# Mutating a minibinder against PhnF

The target is the phosphonate metabolism transcriptional regulator PhnF from Streptosporangiaceae.

Target sequence: MVEIKAPVSRWKQVADYLREQILTGAFPSGQPLPSEQQLADEFGLSRPTIRQAINELKSEGLVEVKRPRGTFVRSPYARPSQTEERGLTHDADGRYADAGDIAWRDLGDPDFYREDATVTHTELLGIPAGEPMLVRATVQIAGDARRSHKLIMPFSVATETPWADDPRLPEPGDLYAHFEASAKGLHWTEHVRARMPMPDEAAALNLLPGTPLLQVTRITHAGKTPVVMEEIAVRGDALEVSYPLPLHKTRATK

Starting binder sequence: MKLTEEEILERVRRAIGPDSPFNEELLRFAIKRANGDPEAAIAIFKKWLALPSLEEFRRRRRRR

Backbone model:
Amino acid sequence: MVEIKAPVSRWKQVADYLREQILTGAFPSGQPLPSEQQLADEFGLSRPTIRQAINELKSEGLVEVKRPRGTFVRSPYARPSQTEERGLTHDADGRYADAGDIAWRDLGDPDFYREDATVTHTELLGIPAGEPMLVRATVQIAGDARRSHKLIMPFSVATETPWADDPRLPEPGDLYAHFEASAKGLHWTEHVRARMPMPDEAAALNLLPGTPLLQVTRITHAGKTPVVMEEIAVRGDALEVSYPLPLHKTRATK
Amino acid sequence: MKLTEEEILERVRRAIGPDSPFNEELLRFAIKRANGDPEAAIAIFKKWLALPSLEEFRRRRRRR
């Protein structure tokens, strides 16, 4: 019995070669590949053939196209370049600050807008669906990591604050200071999830199609009342988060 | 001398113009916060109206 096999297409051979170089580390994560023209010259192939190979690697998540800088290697096994310890501490002035050591820098001025509460806001903030909320939105950068940060306050909370007179929310530290002064203690919860980005998020964070987000949602509680929500979203392979886990008291003390 | 809610509303419409959005809940809050001072009520109301809705914000970003 004779079995006839089709020749492997040239673009598949290029893709297989580049994939092997990426997975073995010959092309290191975060480094550029040669340009399409350079690869075409090297292999003696047309640019469309090279482009087809690159597109296959892109669909596999092994490369990322960053115009005009070129095509960059993404290893699926590389750790994110940064790990952020989640939590709060006091800074030198006694104000609440994030416990992690990543220095996020605002990329431009914040945006301010109103948003109506959705089901998630209703559940986490304890407010009716459709309640207006104040939003302060920023895009932030630390090294190669880019994240969105949305600071959210329900209208029903905001009307009892100084921001009722000028509803552009300040940075989170100022909100924490306000609510600490007016309540007996703050505490926080965080919710972590993977999700797919909305189109606006993909544009703002410069995401490739099909790139998931890591979302951290922080709720600030003044006593039993949720007063502020922060939604942080970052490319799913750009940041690792870690949490200290305190030991709870034994159940026999209940 | 305090103005009525309707008198304050008319002053807000004149100050903002006929095409400005109007939000009845927001206006009532602004009047209450201002304790009947019409200039303070107008100032609060205008600051809130300067915030775009999420839909308006997304529309403006797409044009960039």

Every structure and outcome here is a prediction, and none rests on a measurement.

## Helix 3 and the loop that follows

Round 1. Rate the binder mutations L51Y+E56Q as positive, negative, or null for affinity.

Prediction: Negative, most likely, so the starting design remains the running best. Binder loop residue L51 rests against target F112, Y113, R114 and P167. Tyrosine keeps these partners and adds target L134 and R168, but binder W48 loses target L134, and binder R33 loses a hydrogen bond to target T161. The larger ring may displace its neighbours, although Q56, which only grazes the target, could contribute.

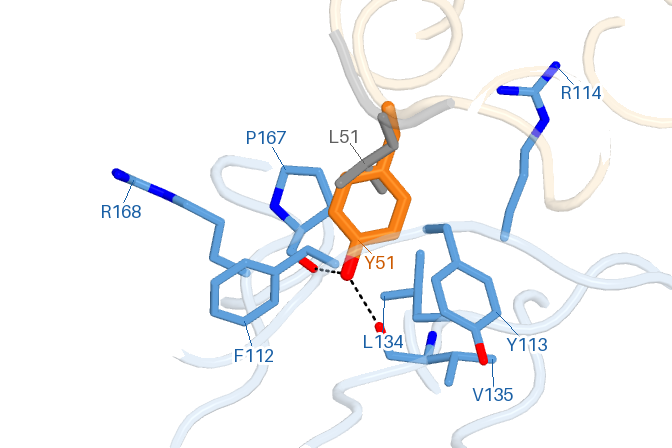
L51Y, with the old side chain gray and the new one orange, beside target F112, Y113, R114 and P167 in blue. Throughout, dashed lines are the polar contacts of just the one model drawn; some don't hold up in repeat predictions, and the text doesn't count them.

Round 2. Estimate whether E25Q+K47R+W48S improves, impairs, or maintains binding.

Prediction: Likely impairs it greatly. In binder helix 3, W48 covers target L134, F155 and P167 and hydrogen-bonds to the backbone of target A164, while binder E25 and K47 make little or no contact. The variant cannot be placed reliably on the target. Removing the indole may leave this version of the interface with too little support.

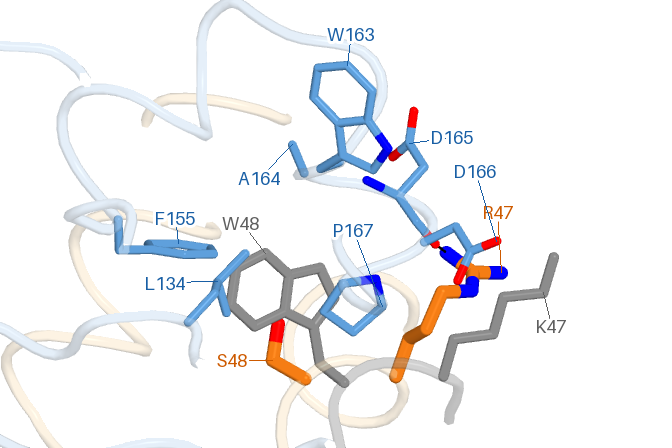
W48S and K47R near target L134, F155, D165 and P167.

Round 3. If we make N23H+K47R+W48A+L54S, do we lose affinity?

Prediction: Yes, predicted affinity falls. Besides the indole of binder W48, this removes the leucine in helix 4 that lies against target Y113 and E115. Shrinking both plausibly costs buried surface, but the variant's binding position is uncertain and no mutation is isolated.

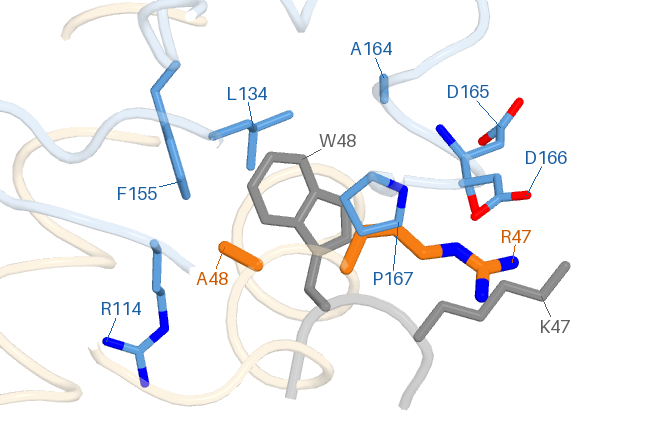
W48A and K47R near target R114, L134, F155 and D165.

Round 4. Rate M1G+W48T+R58K+R61K as positive, negative, or null for affinity.

Prediction: Strongly negative, most likely. Binder W48 is replaced again, now along with R58, which forms a salt bridge from helix 4 to target D200. Lysine keeps the charge but lacks arginine's broad hydrogen-bonding group. Without a dependable model of the complex, either change could be responsible.

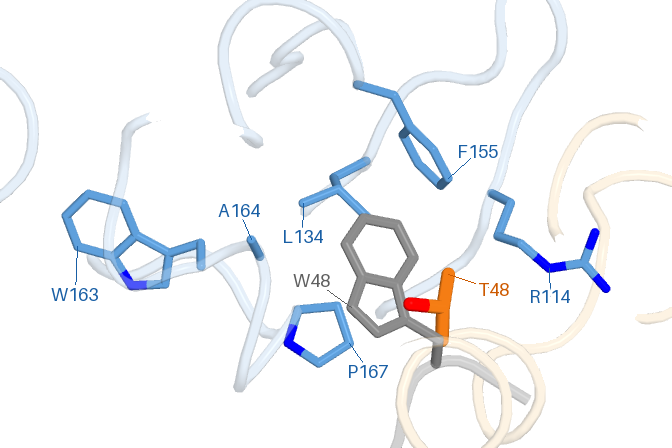
W48T near target L134, F155, A164 and P167.

Round 5. Estimate whether L51Y+S53E improves, impairs, or maintains binding.

Prediction: Likely impairs it severely, and the starting design is still the running best. No convincing bound arrangement emerges. Binder S53 only brushes target Y113 and R114, but a glutamate there may be repelled by nearby target D116, compounding any crowding from the tyrosine.

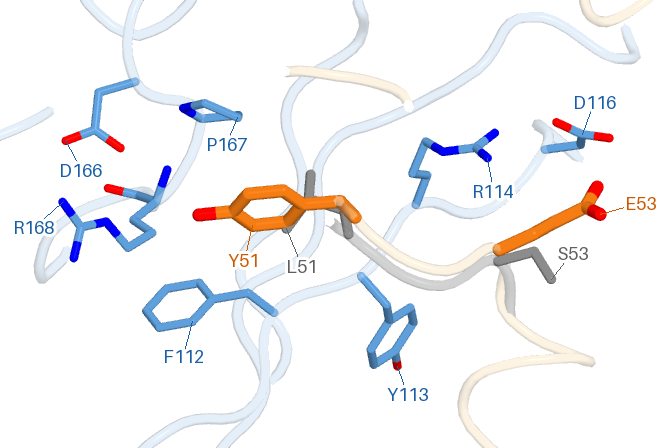
L51Y and S53E near target Y113, R114, D116 and P167.

## Around target P132 and F155

Round 6. If we make N23H+A50E, do we lose affinity?

Prediction: No, we are expected to gain it, and this becomes the running best. Neither binder position touches the target steadily, before or after. Elsewhere, binder P21 and F22 settle against target P132, and F22 reaches target F155 as binder F29 leaves it. The benefit appears indirect, and the contacts do not show which mutation causes the shift.

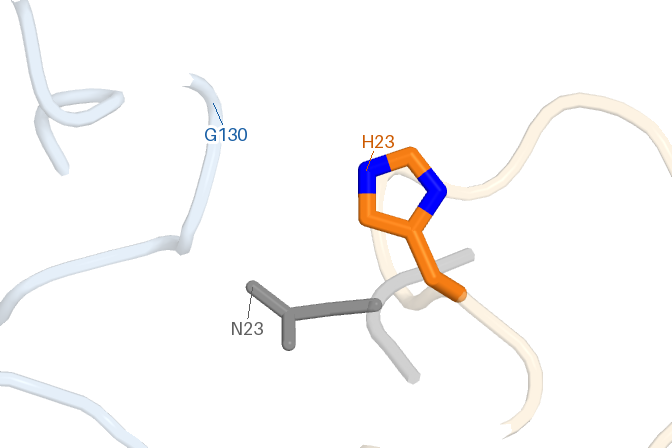
N23H near target G130, with the earlier binder superposed on the variant's pose.

Round 7. Rate F29L+K47R+W48V as positive, negative, or null for affinity.

Prediction: Positive, most likely, and all three join the running best. Binder V48 has less reach than tryptophan but still meets target L134, F155 and P167. Binder R47 adds a hydrogen bond to the backbone of target D165, and binder L29 keeps target S156 and T159. New contacts also link binder L26, I44 and R61 to target S156, F155 and D200, respectively. The indole thus seems dispensable when surrounding residues supply enough support.

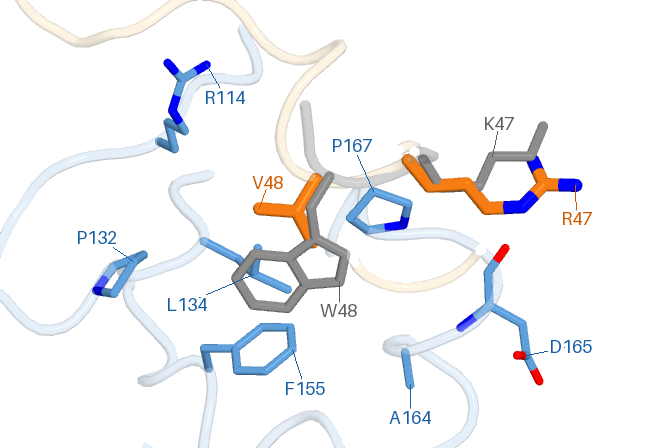
W48V and K47R near target L134, F155, D165 and P167.

## Helix 4 and its partners across the interface

Round 8. Estimate whether I44V+S53L+L54I+R61E improves, impairs, or maintains binding.

Prediction: Likely impairs, so the set is dropped. Binder V44 and I54 retain the earlier contacts, and binder L53 leans on target R114. The clear loss is the salt bridge from binder R61 to target D200. Reversing a charge beside this acidic patch is the likeliest cause, though it is not tested alone.

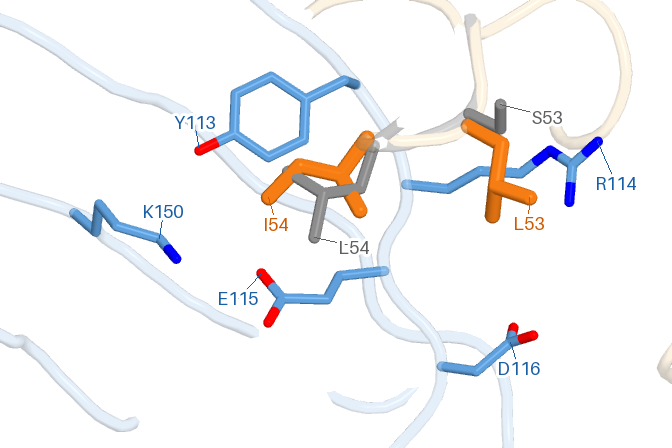
L54I and S53L near target Y113, R114 and E115.

Round 9. If we make R14E+R33A+F45L+L54Y, do we lose affinity?

Prediction: No, modelled affinity rises, and all four are carried forward. Binder Y54 keeps the backbone hydrogen bond with target R114 and offers a broader face to target Y113 and E115. Binder L45 still meets target F155, while binder E14 has no steady partner. R33A gives up a salt bridge to target D165 and hydrogen bonds to target T159 and T161. New packing of binder V48, R61 and R62 against target R114, A204 and P199, respectively, accompanies the gain, but no single mutation can be credited.

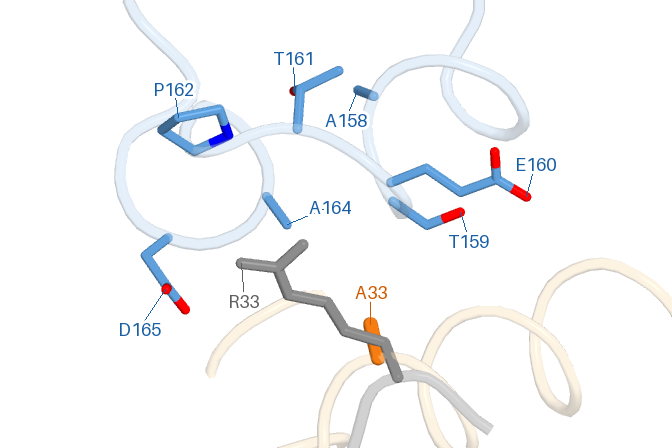
R33A near target T159, T161, A164 and D165.

Round 10. Rate F22Y+L45S+R58P as positive, negative, or null for affinity.

Prediction: Most likely negative, by a wide margin. The variant has no trustworthy placement, so only the old contacts offer clues. Binder F22 and L45 both touch target F155, whose nonpolar ring may suit added hydroxyls poorly. Proline removes the salt bridge from binder R58 to target D200 and may also distort helix 4.

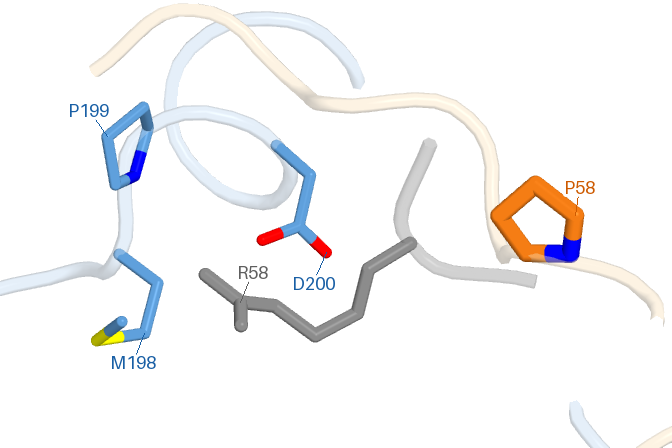
R58P near target M198, P199 and D200, with the variant superposed on the earlier design's pose.

Round 11. Estimate whether L9V+V48T+Y54L+E55D improves, impairs, or maintains binding.

Prediction: Likely maintains, and the running best is unchanged. Binder T48, shaped much like valine, keeps target L134 and F155 but loses R114. Binder L54 preserves the tyrosine's contacts, and positions 9 and 55 have no steady ones. Some packing by binder R58, R61 and R62 disappears at no evident cost. Threonine 48 also appears in round 4, so its effect may depend on the surrounding residues.

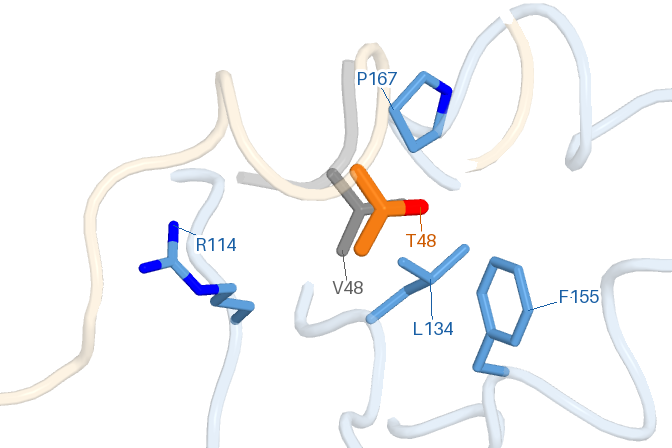
V48T near target R114, L134, F155 and P167.

Round 12. If we make R47Y+Y54M+R58S, do we lose affinity?

Prediction: Yes, computed affinity falls. Binder M54 keeps the existing contacts. Binder Y47 still touches target D165 and P167 but loses the salt bridge and hydrogen bond to D165, and binder S58 hardly reaches target D200. The packing lost elsewhere also disappears harmlessly in round 11, which points toward the missing charge pairs.

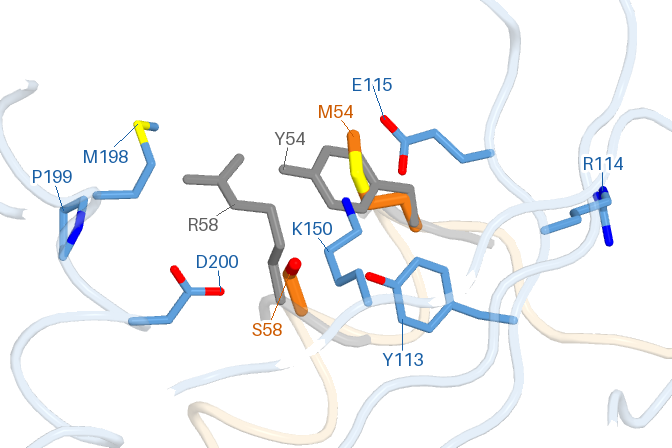
Y54M and R58S near target Y113, E115 and D200.

## Along the target strand at Y113

Round 13. Rate L51Y+Y54D+F57L as positive, negative, or null for affinity.

Prediction: Sharply negative, most likely. Binder D54 holds the backbone bond to target R114 but stops packing and puts a negative charge beside target E115. Binder L57 no longer reaches target D111 or Y113, and binder Y51 trades packing against target R114 for R168. The salt bridge from binder R61 to target D200 also breaks. Repulsion and lost coverage of the strand probably act together.

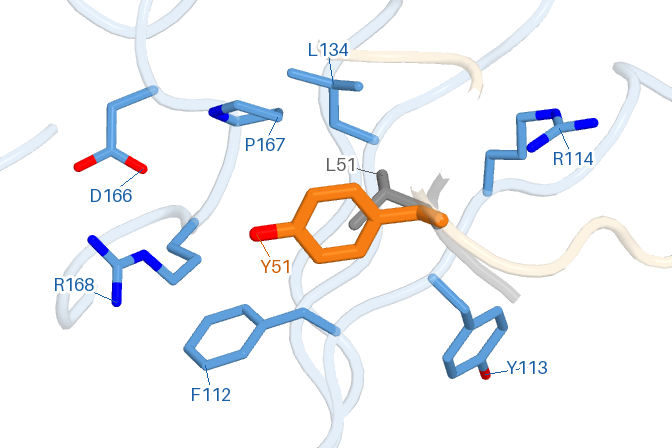
L51Y near target F112, Y113, R114, P167 and R168.

Round 14. Estimate whether F22Y+L45S+L49M+L51F improves, impairs, or maintains binding.

Prediction: Likely impairs it greatly. The complex cannot be modelled with confidence. F22Y+L45S recurs from round 10, this time without the proline, strengthening the suspicion that target F155 needs nonpolar partners at these positions. A ring at binder position 51 may add crowding. Binder L49 bonds to target R114 through its backbone, which methionine could in principle preserve.

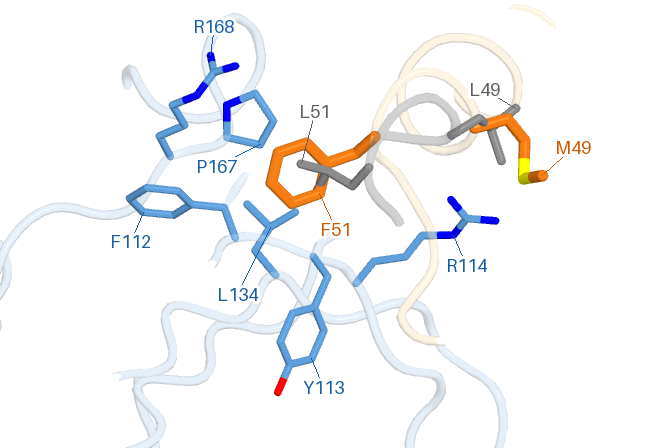
L51F and L49M near target F112, Y113, R114 and P167.

Round 15. If we make L51I+Y54L+E55D+R61K, do we lose affinity?

Prediction: Yes, affinity is expected to fall. Y54L+E55D belongs to the neutral set in round 11, so suspicion rests on the other two. Binder I51, branched closer to the backbone, stops packing against target F112 and R114, and binder L49 loses its hydrogen bond to R114. Binder K61 leaves target D200, E201 and A204 for a salt bridge with D111, apparently without making up the loss.

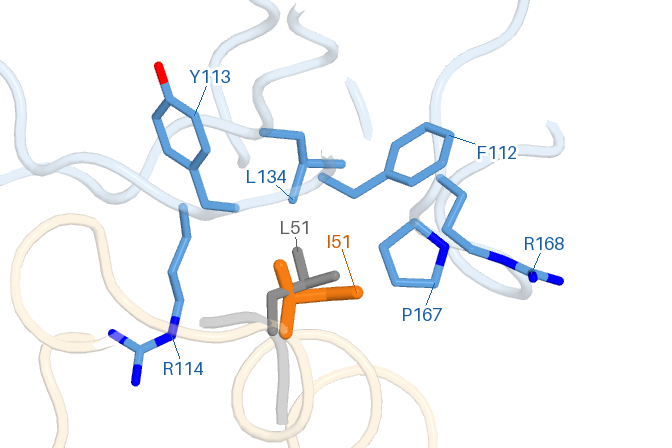
L51I near target F112, Y113, R114 and P167.

## What PhnF wants from a binder

The overall best design comes from round 9 and is predicted to bind far better than the start. It carries R14E+N23H+F29L+R33A+F45L+K47R+W48V+A50E+L54Y.

Final binder sequence: MKLTEEEILERVREAIGPDSPFHEELLRLAIKAANGDPEAAIAILKRVLELPSYEEFRRRRRRR

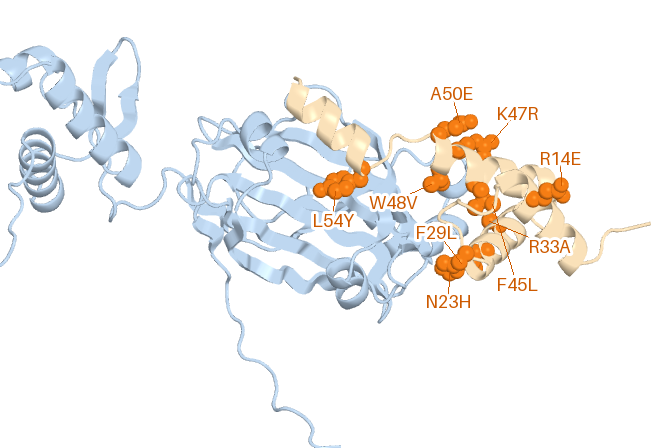
The final complex, with the target pale blue, the binder pale orange and side chains that differ from the start as orange spheres.

Because the mutations come in groups, preferences at single positions are inferences. Along target D111 to E115, the predictions favor leucine at binder position 51, tyrosine or leucine at 54, and phenylalanine at 57. The binder backbone at 49, 51, 52 and 54 should stay placed to hydrogen-bond with target R114.

Around target F155, they favor a nonpolar cluster of binder F22, L26, I44 and L45. With that support, valine or threonine suffices at binder position 48. For the acidic patches, they favor binder arginines, at 47 facing target D165 and at 58 and 61 facing target D200.

In the binder, the predictions argue against aromatic rings or isoleucine at 51, acidic residues at 53, 54 or 61, the pair F22Y+L45S, and replacing those arginines, even with lysine.